# Fitting a minibinder to a bacterial acetyltransferase

How does a small protein grip a surface that is partly bare backbone, partly greasy and partly charged? That is the problem posed by this site on a bacterial GCN5-related N-acetyltransferase. A strand offers hydrogen bonds, hydrophobic side chains lie between it and a helix, and the helix carries both acidic and basic groups.

Here is the target: MSASDIAGLAVLYKQFWGEESSSQLMTQKFKELQNNPHYIFLSAVEGNRLVGSVQGIICEELYGECKPFLVIENLVVDRQRRRQGVGRSLIAEMEKAAIKHGCYQVLFITENHRTEAVNFYSSLGFRKDTHKGFKKQLI

And here is our starting binder, 83 residues long: SPLEIRQNFAGPGGVPVELTVTDFRNDDGEPILRLEVRAALPRAQAIEIAREAAEERDLPFSPSRVTSSVEDGERHVRVELRL

The binder's first strand pairs with the target's Ser43 and Val45, its Ile5 rests among hydrophobic side chains, and its first helix forms salt bridges to the target's Glu93 and Lys100. Each mutant is made from the best design so far, the current lead, and compared with it. Every structure and outcome here is computed, and none comes from an experiment.

## 1. P2V/Q7E/F9L

We begin at the binder's N-terminus, where Pro2 grazes the target around Glu46. On the first strand, Gln7 lies against target Leu42, and Phe9 just reaches target Lys100.

Predicted affinity falls. Glu7 adds contact with target Ile40, but binder Val21 leaves target Glu93. A charge beside hydrophobic residues may be costly, though the other mutations could contribute.

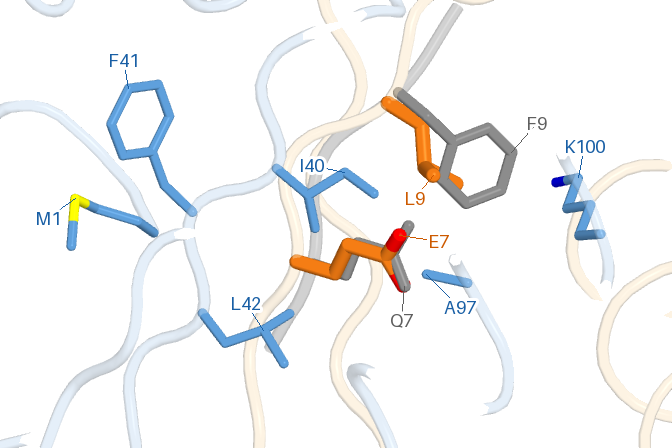
Q7E and F9L, with old side chains in gray and new in orange, near target Ile40, Leu42 and Lys100 in blue. Throughout, dashed lines are the polar contacts of just the one model drawn; a bond that most other predictions lack is treated as absent in the text.

## 2. Q7W/V21N

Now Gln7, beside target Leu42, becomes tryptophan, while second-strand Val21, touching target Glu93, becomes asparagine.

This mutant ranks far lower. Trp7 spreads across target Ile40, Leu42 and Ala97, and Asn21 hydrogen-bonds to Glu93. However, binder Glu56 and Arg57 lose their salt bridges, while Asp58 gains one. Perhaps the bulky ring displaces the binder's helix.

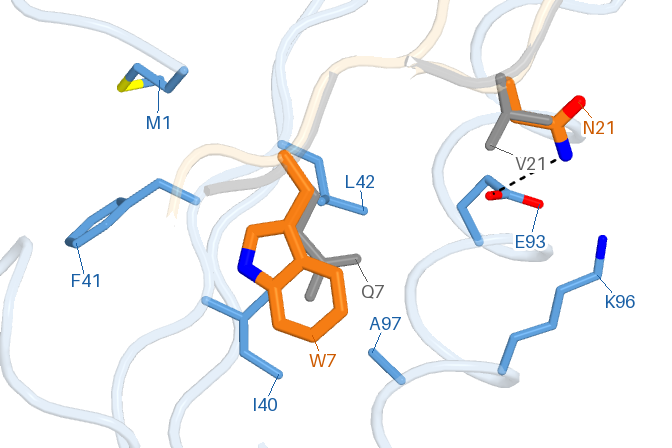
Q7W and V21N with target Ile40, Leu42, Glu93 and Ala97.

## 3. A46S/I47L

Ala46 and Ile47 belong to the binder's first helix, and neither keeps contact with the target.

Predicted affinity is essentially unchanged. The replacements also stay clear of the interface, which probably explains why, and we keep the current lead.

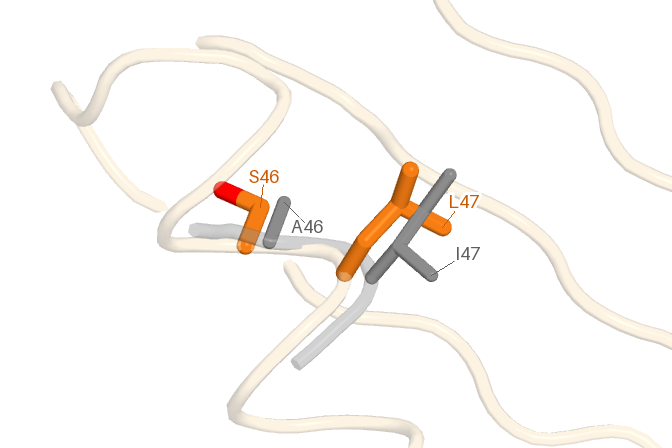
A46S and I47L, with no target residue near enough to show.

## 4. L3I/E56D

In the binder's opening loop, Leu3 rests on target Ala44 and Val86. In its helix, Glu56 pairs with target Lys100.

The mutant ranks about level and is not kept. Ile3 touches target Glu46 and Val86, and Asp56 preserves the salt bridge. Similar chemistry seems to do a similar job.

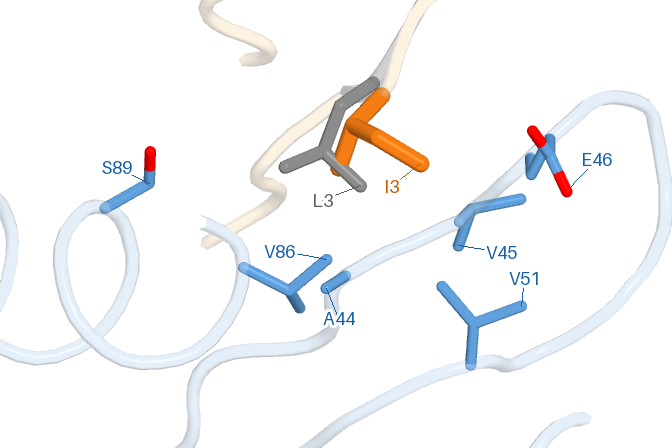
L3I among target Ala44, Glu46 and Val86.

## 5. P2N/L3F/N8I

Here we replace the lightly engaged Pro2, Leu3 on target Ala44 and Val86, and first-strand Asn8, which hydrogen-bonds to the backbone of target Met1.

The result ranks lower. Phe3 reaches target Gly85 and Ser89, while Ile8 meets target Phe30 and pairs with the backbone of Phe41. Yet binder positions 6 and 8 both lose their hydrogen bonds to Met1, which may outweigh the added packing.

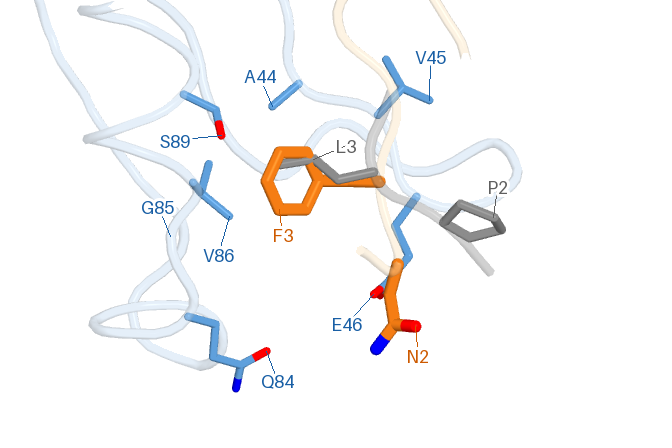
L3F and P2N near target Glu46, Val86 and Ser89.

## 6. E4Y/F9Y/R57L

Binder Glu4 pairs backbone to backbone with target Val45, and Phe9 brushes target Lys100. Binder Arg57 bridges to target Glu93 and leans on Lys96.

Predicted affinity falls steeply. No reliable binding arrangement emerges, so we have no contacts with which to apportion blame.

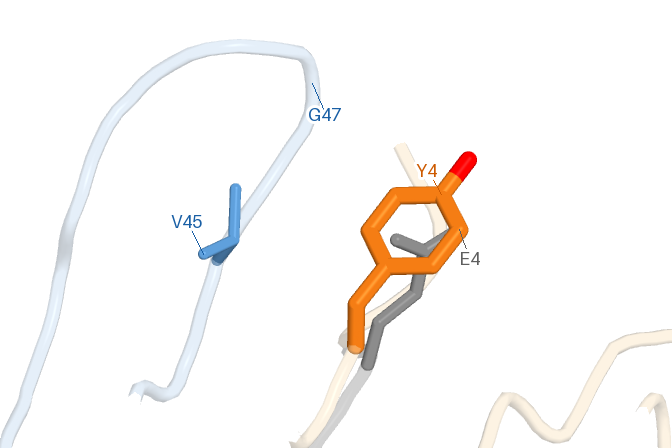
E4Y with target Val45 and Gly47.

## 7. L3Y/E4H

What about aromatic rings in place of Leu3, against target Ala44 and Val86, and Glu4, paired with target Val45?

This mutant ranks far lower. Tyr3 hydrogen-bonds to target Gly85, Val86 and Ser89, and His4 keeps the strand pairing, although binder Arg6 and Val21 lose packing. These contacts don't readily explain so large a drop.

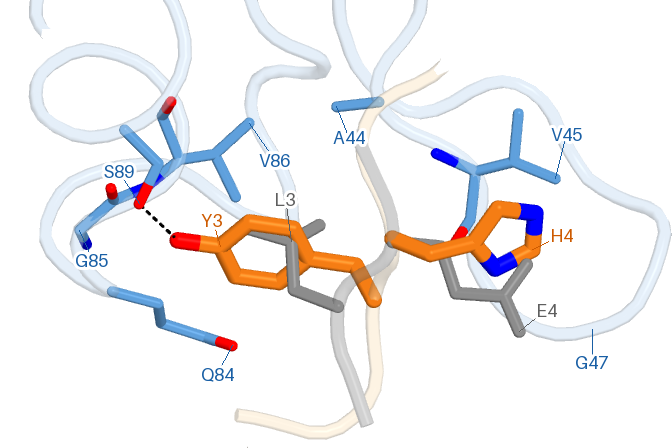
L3Y and E4H beside target Val45, Gly85, Val86 and Ser89.

## 8. G14N/R57N

Gly14, on the binder's second strand, has no lasting target contact. Arg57 engages the target's Glu93 and Lys96. Both become asparagine.

Predicted affinity rises, and both mutations enter the current lead. Asn14 makes a backbone hydrogen bond to target Asn35 and rests on Pro37, while Asn57 gives up the salt bridge. Elsewhere, binder Arg6 pairs with target Asp5, and binder Asn8 reaches target Phe30. The new hold on the target's loop plausibly helps, but neither mutation is tested alone.

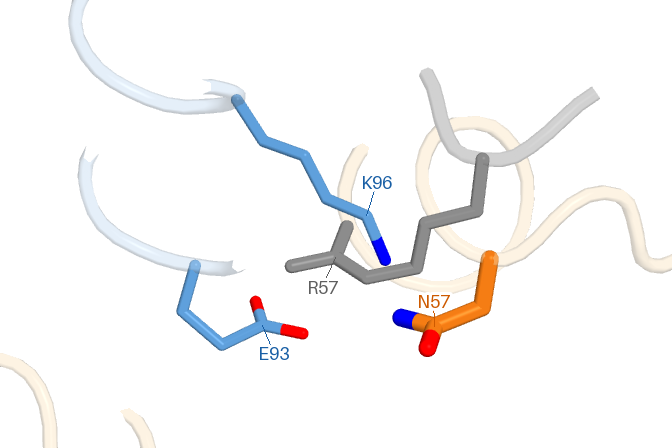
R57N opposite target Glu93 and Lys96.

## 9. L3R/E52K/E56I

In the current lead, Leu3 touches target Ala44, and the helix residues Glu52 and Glu56 both form salt bridges with target Lys100.

We see a large fall in predicted affinity. Arg3 pairs with target Glu46, and Ile56 meets target Lys96 and Ile99, but Lys52 finds no partner. Removing both acids from beside a lysine-bearing surface is a likely cost.

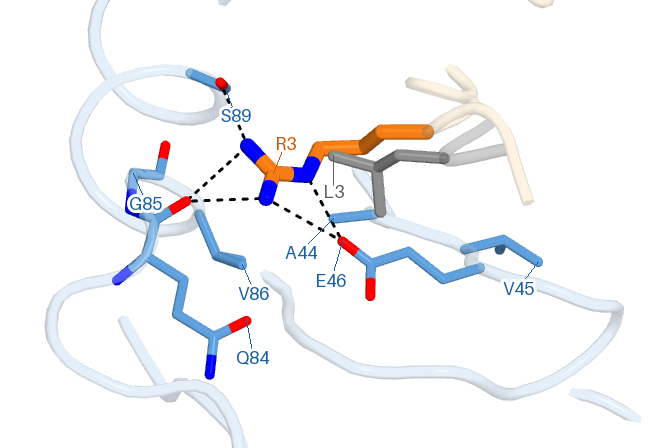
L3R with target Glu46, Gln84, Gly85 and Ser89.

## 10. S1A/E56Y

The binder's terminal Ser1 lies against target Glu46, and Glu56 pairs with target Lys100.

The ranking hardly moves, so the current lead stays. Ala1 only skims the target, while Tyr56 lies against Lys100. Packing may substitute for charge here, at least with binder Glu52 still present.

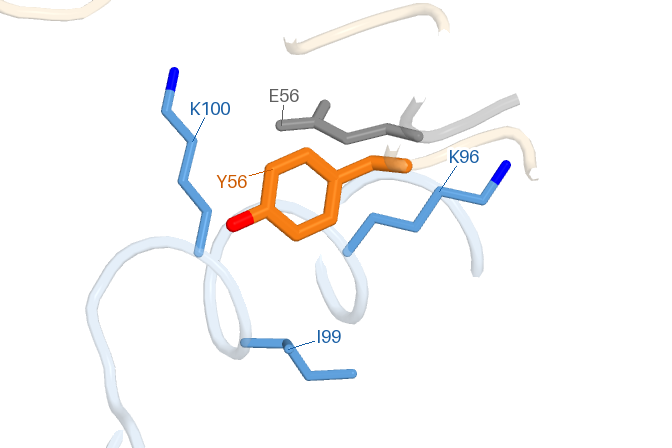
E56Y facing target Lys96, Ile99 and Lys100.

## 11. E4D/R6K/Q7D

Back on the first strand, Glu4 and Arg6 both touch target Val45, Arg6 also bridges to target Asp5, and Gln7 covers target Ile40 and Leu42.

Predicted affinity falls sharply. The Asp5 bridge and the packing against Val45 and Ile40 disappear, as does a backbone bond between binder Asn8 and target Phe41. Aspartate favors neither strands nor greasy surroundings, so it may loosen the pairing.

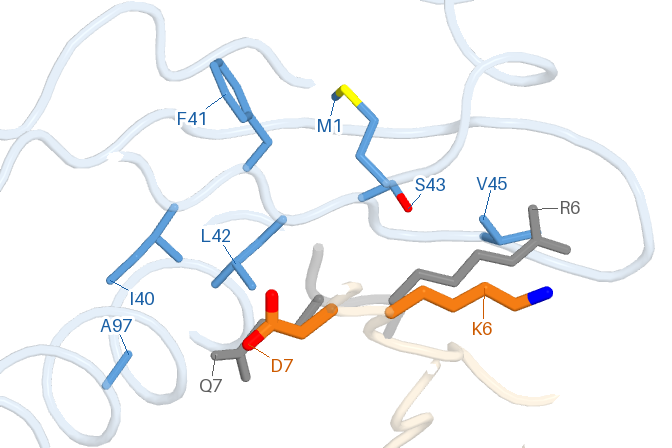
R6K and Q7D along target Ile40, Leu42, Ser43 and Val45.

## 12. L3I/E4A/F9S

Leu3 and Glu4 sit on target Ala44 and Val45, respectively, while Phe9 now grazes target Gln34 and Tyr39.

This combination ranks far lower. Ile3 finds target Val51 and Val86, and Ala4 keeps its backbone bond, but Ser9 makes no steady contact. Hydrogen bonds to target Phe41 and Asn35 vanish. Possibly Phe9 supports the binder's own shape.

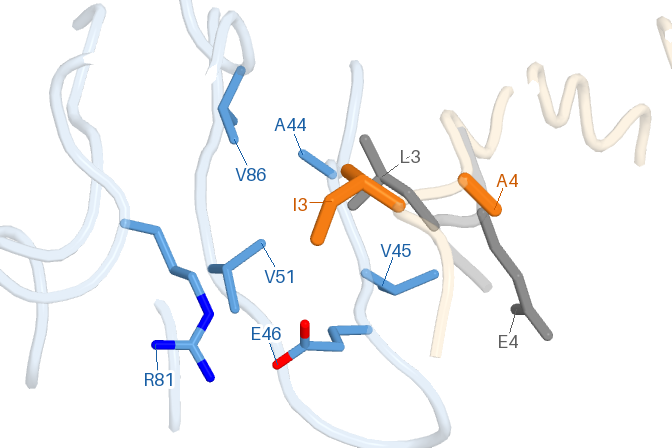
L3I and E4A near target Val45, Glu46, Val51 and Val86.

## 13. A10S/E52W/N57K

First-strand Ala10 nestles against target Asn35 and Pro37. Glu52 pairs with target Lys100, and Asn57 hovers near target Glu93 and Lys96.

Predicted affinity falls a long way. Ser10 bonds to Asn35 while binder Asn14 loses that bond, and the pairing with target Phe41 goes. Trp52 touches Lys100 without a salt bridge. Lys57 pairs with Glu93 but approaches the like-charged Lys96. Any of these could hurt.

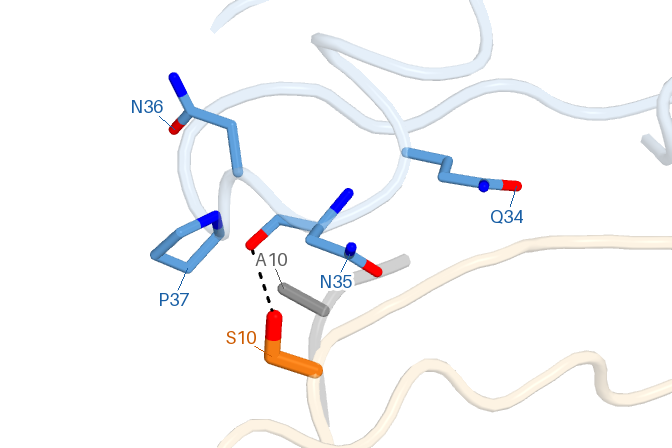
A10S beside target Gln34, Asn35, Asn36 and Pro37.

## 14. N8H/E18T

Binder Asn8 and second-strand Glu18 both hydrogen-bond to the backbone of target Met1, and Asn8 also engages target Phe30 and Phe41.

The mutant ranks lower. His8 preserves these contacts, whereas Thr18 loses touch with the target. That suggests the shorter side chain at 18 is the problem, without clearing histidine.

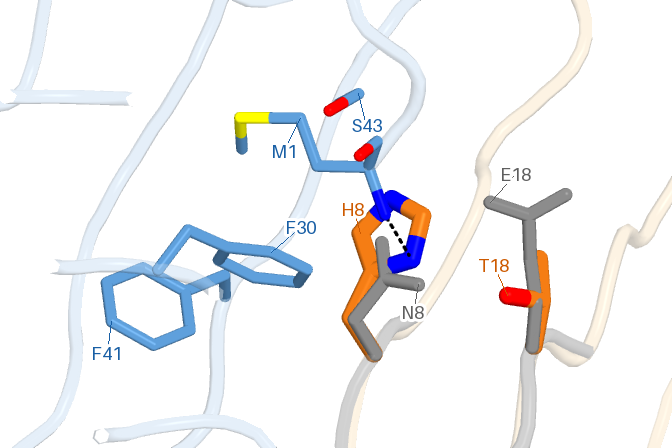
N8H and E18T with target Met1, Phe30 and Phe41.

## 15. I5Q/R6I/P16T

Ile5 contacts target Ala44 and Glu93, Arg6 engages target Asp5, Ser43 and Val45, and second-strand Pro16 rests on target Gln34 and Asn35.

Predicted affinity falls heavily, and the binder can no longer be placed with confidence. A polar group in the hydrophobic position of Ile5 is one suspect, but that is only a chemical guess.

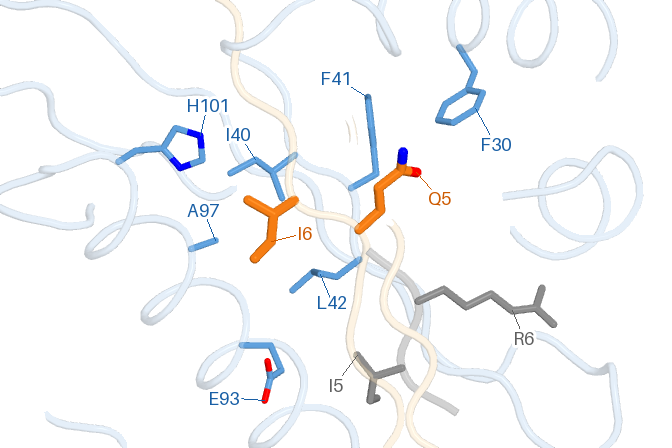
R6I and I5Q, overlaid on the earlier design's pose, with target Phe41, Leu42 and Glu93.

## 16. I5V/Q7D/E52Q

Next we shorten Ile5, on target Ala44 and Glu93, and put an acid in place of Gln7, on target Ile40 and Leu42. We also neutralize Glu52, the partner of target Lys100.

This ranks far below the current lead. Val5 still packs, but Asp7 loses Ile40, Gln52 disengages, and binder Asn8 lets go of target Phe30 and Phe41. Misplaced charge and the missing salt bridge may both contribute.

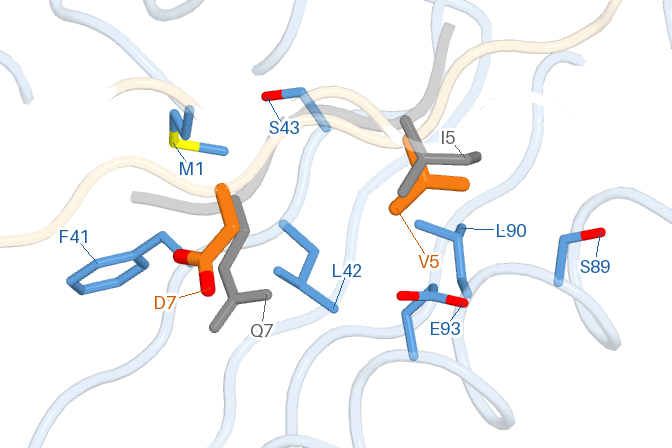
I5V and Q7D near target Leu42, Ser89 and Glu93.

## 17. L3I/E18W

Leu3 touches target Ala44, and Glu18 hydrogen-bonds to the backbone of target Met1.

Predicted affinity falls markedly. Ile3 shifts to target Glu46 and Val86, Trp18 merely brushes the target's N-terminus, and the bridge to target Asp5 is lost. Since mutant 4 tolerates L3I, suspicion rests mainly on E18W.

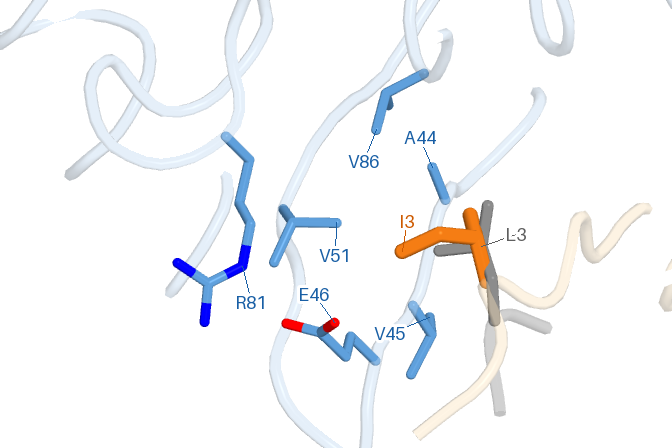
L3I with target Ala44, Glu46 and Val86.

## 18. R6K/Q7V/E56L

Arg6 engages target Asp5, Ser43 and Val45, Gln7 lies over target Ile40 and Leu42, and Glu56 pairs with target Lys100.

This mutant ranks higher and becomes the current lead. Lys6 keeps Ser43 and Val45 but releases Asp5. Val7 sits on Leu42, Leu56 lies along target Lys96 and Lys100, and binder Ile5 regains target Leu42 and Leu90. Valine suits strands, and leucine suits the hydrocarbon stems of lysines, so better packing is a plausible shared explanation.

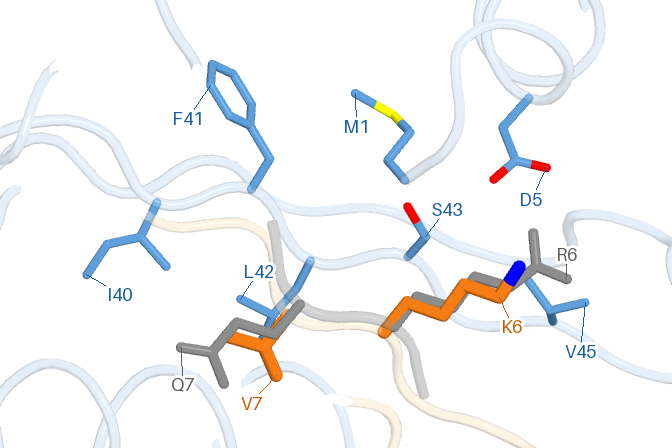
R6K and Q7V with target Asp5, Leu42, Ser43 and Val45.

## What this target wants

The best design carries R6K/Q7V/G14N/E56L/R57N and ranks far higher than the start, with a confidently predicted interface.

Here is its sequence: SPLEIKVNFAGPGNVPVELTVTDFRNDDGEPILRLEVRAALPRAQAIEIAREAAELNDLPFSPSRVTSSVEDGERHVRVELRL

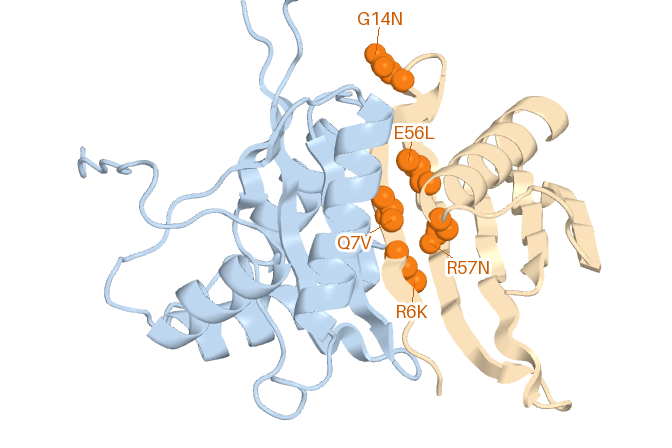
The final complex, with the target in pale blue, the binder in pale orange and side chains that differ from the start as orange spheres.

The predictions favor a binder strand whose positions 4, 6 and 8 pair with the backbone of target Val45, Ser43 and Phe41. Along it, they favor modest hydrophobic side chains: Leu3 by target Val86, Ile5 among target Leu42, Ala44 and Leu90, and Val7 on target Leu42.

Around that core, they favor Asn8 and Glu18 hydrogen-bonding to target Met1, with compact Ala10, Asn14 and Pro16 against the target's Asn35 loop. On the binder's helix, an acid at 52 suits target Lys100, position 56 can be hydrophobic, and neutral asparagine serves at 57.

The warnings are inferences, because the mutations come in groups. The predictions argue against aromatics or arginine at 3, acids or tryptophan at 7, and replacing Ile5, Phe9, Glu18 or Glu52. Several mutants gain contacts and still rank lower, so what the predictions favor is added packing that leaves the strand pairing and its polar supports in place.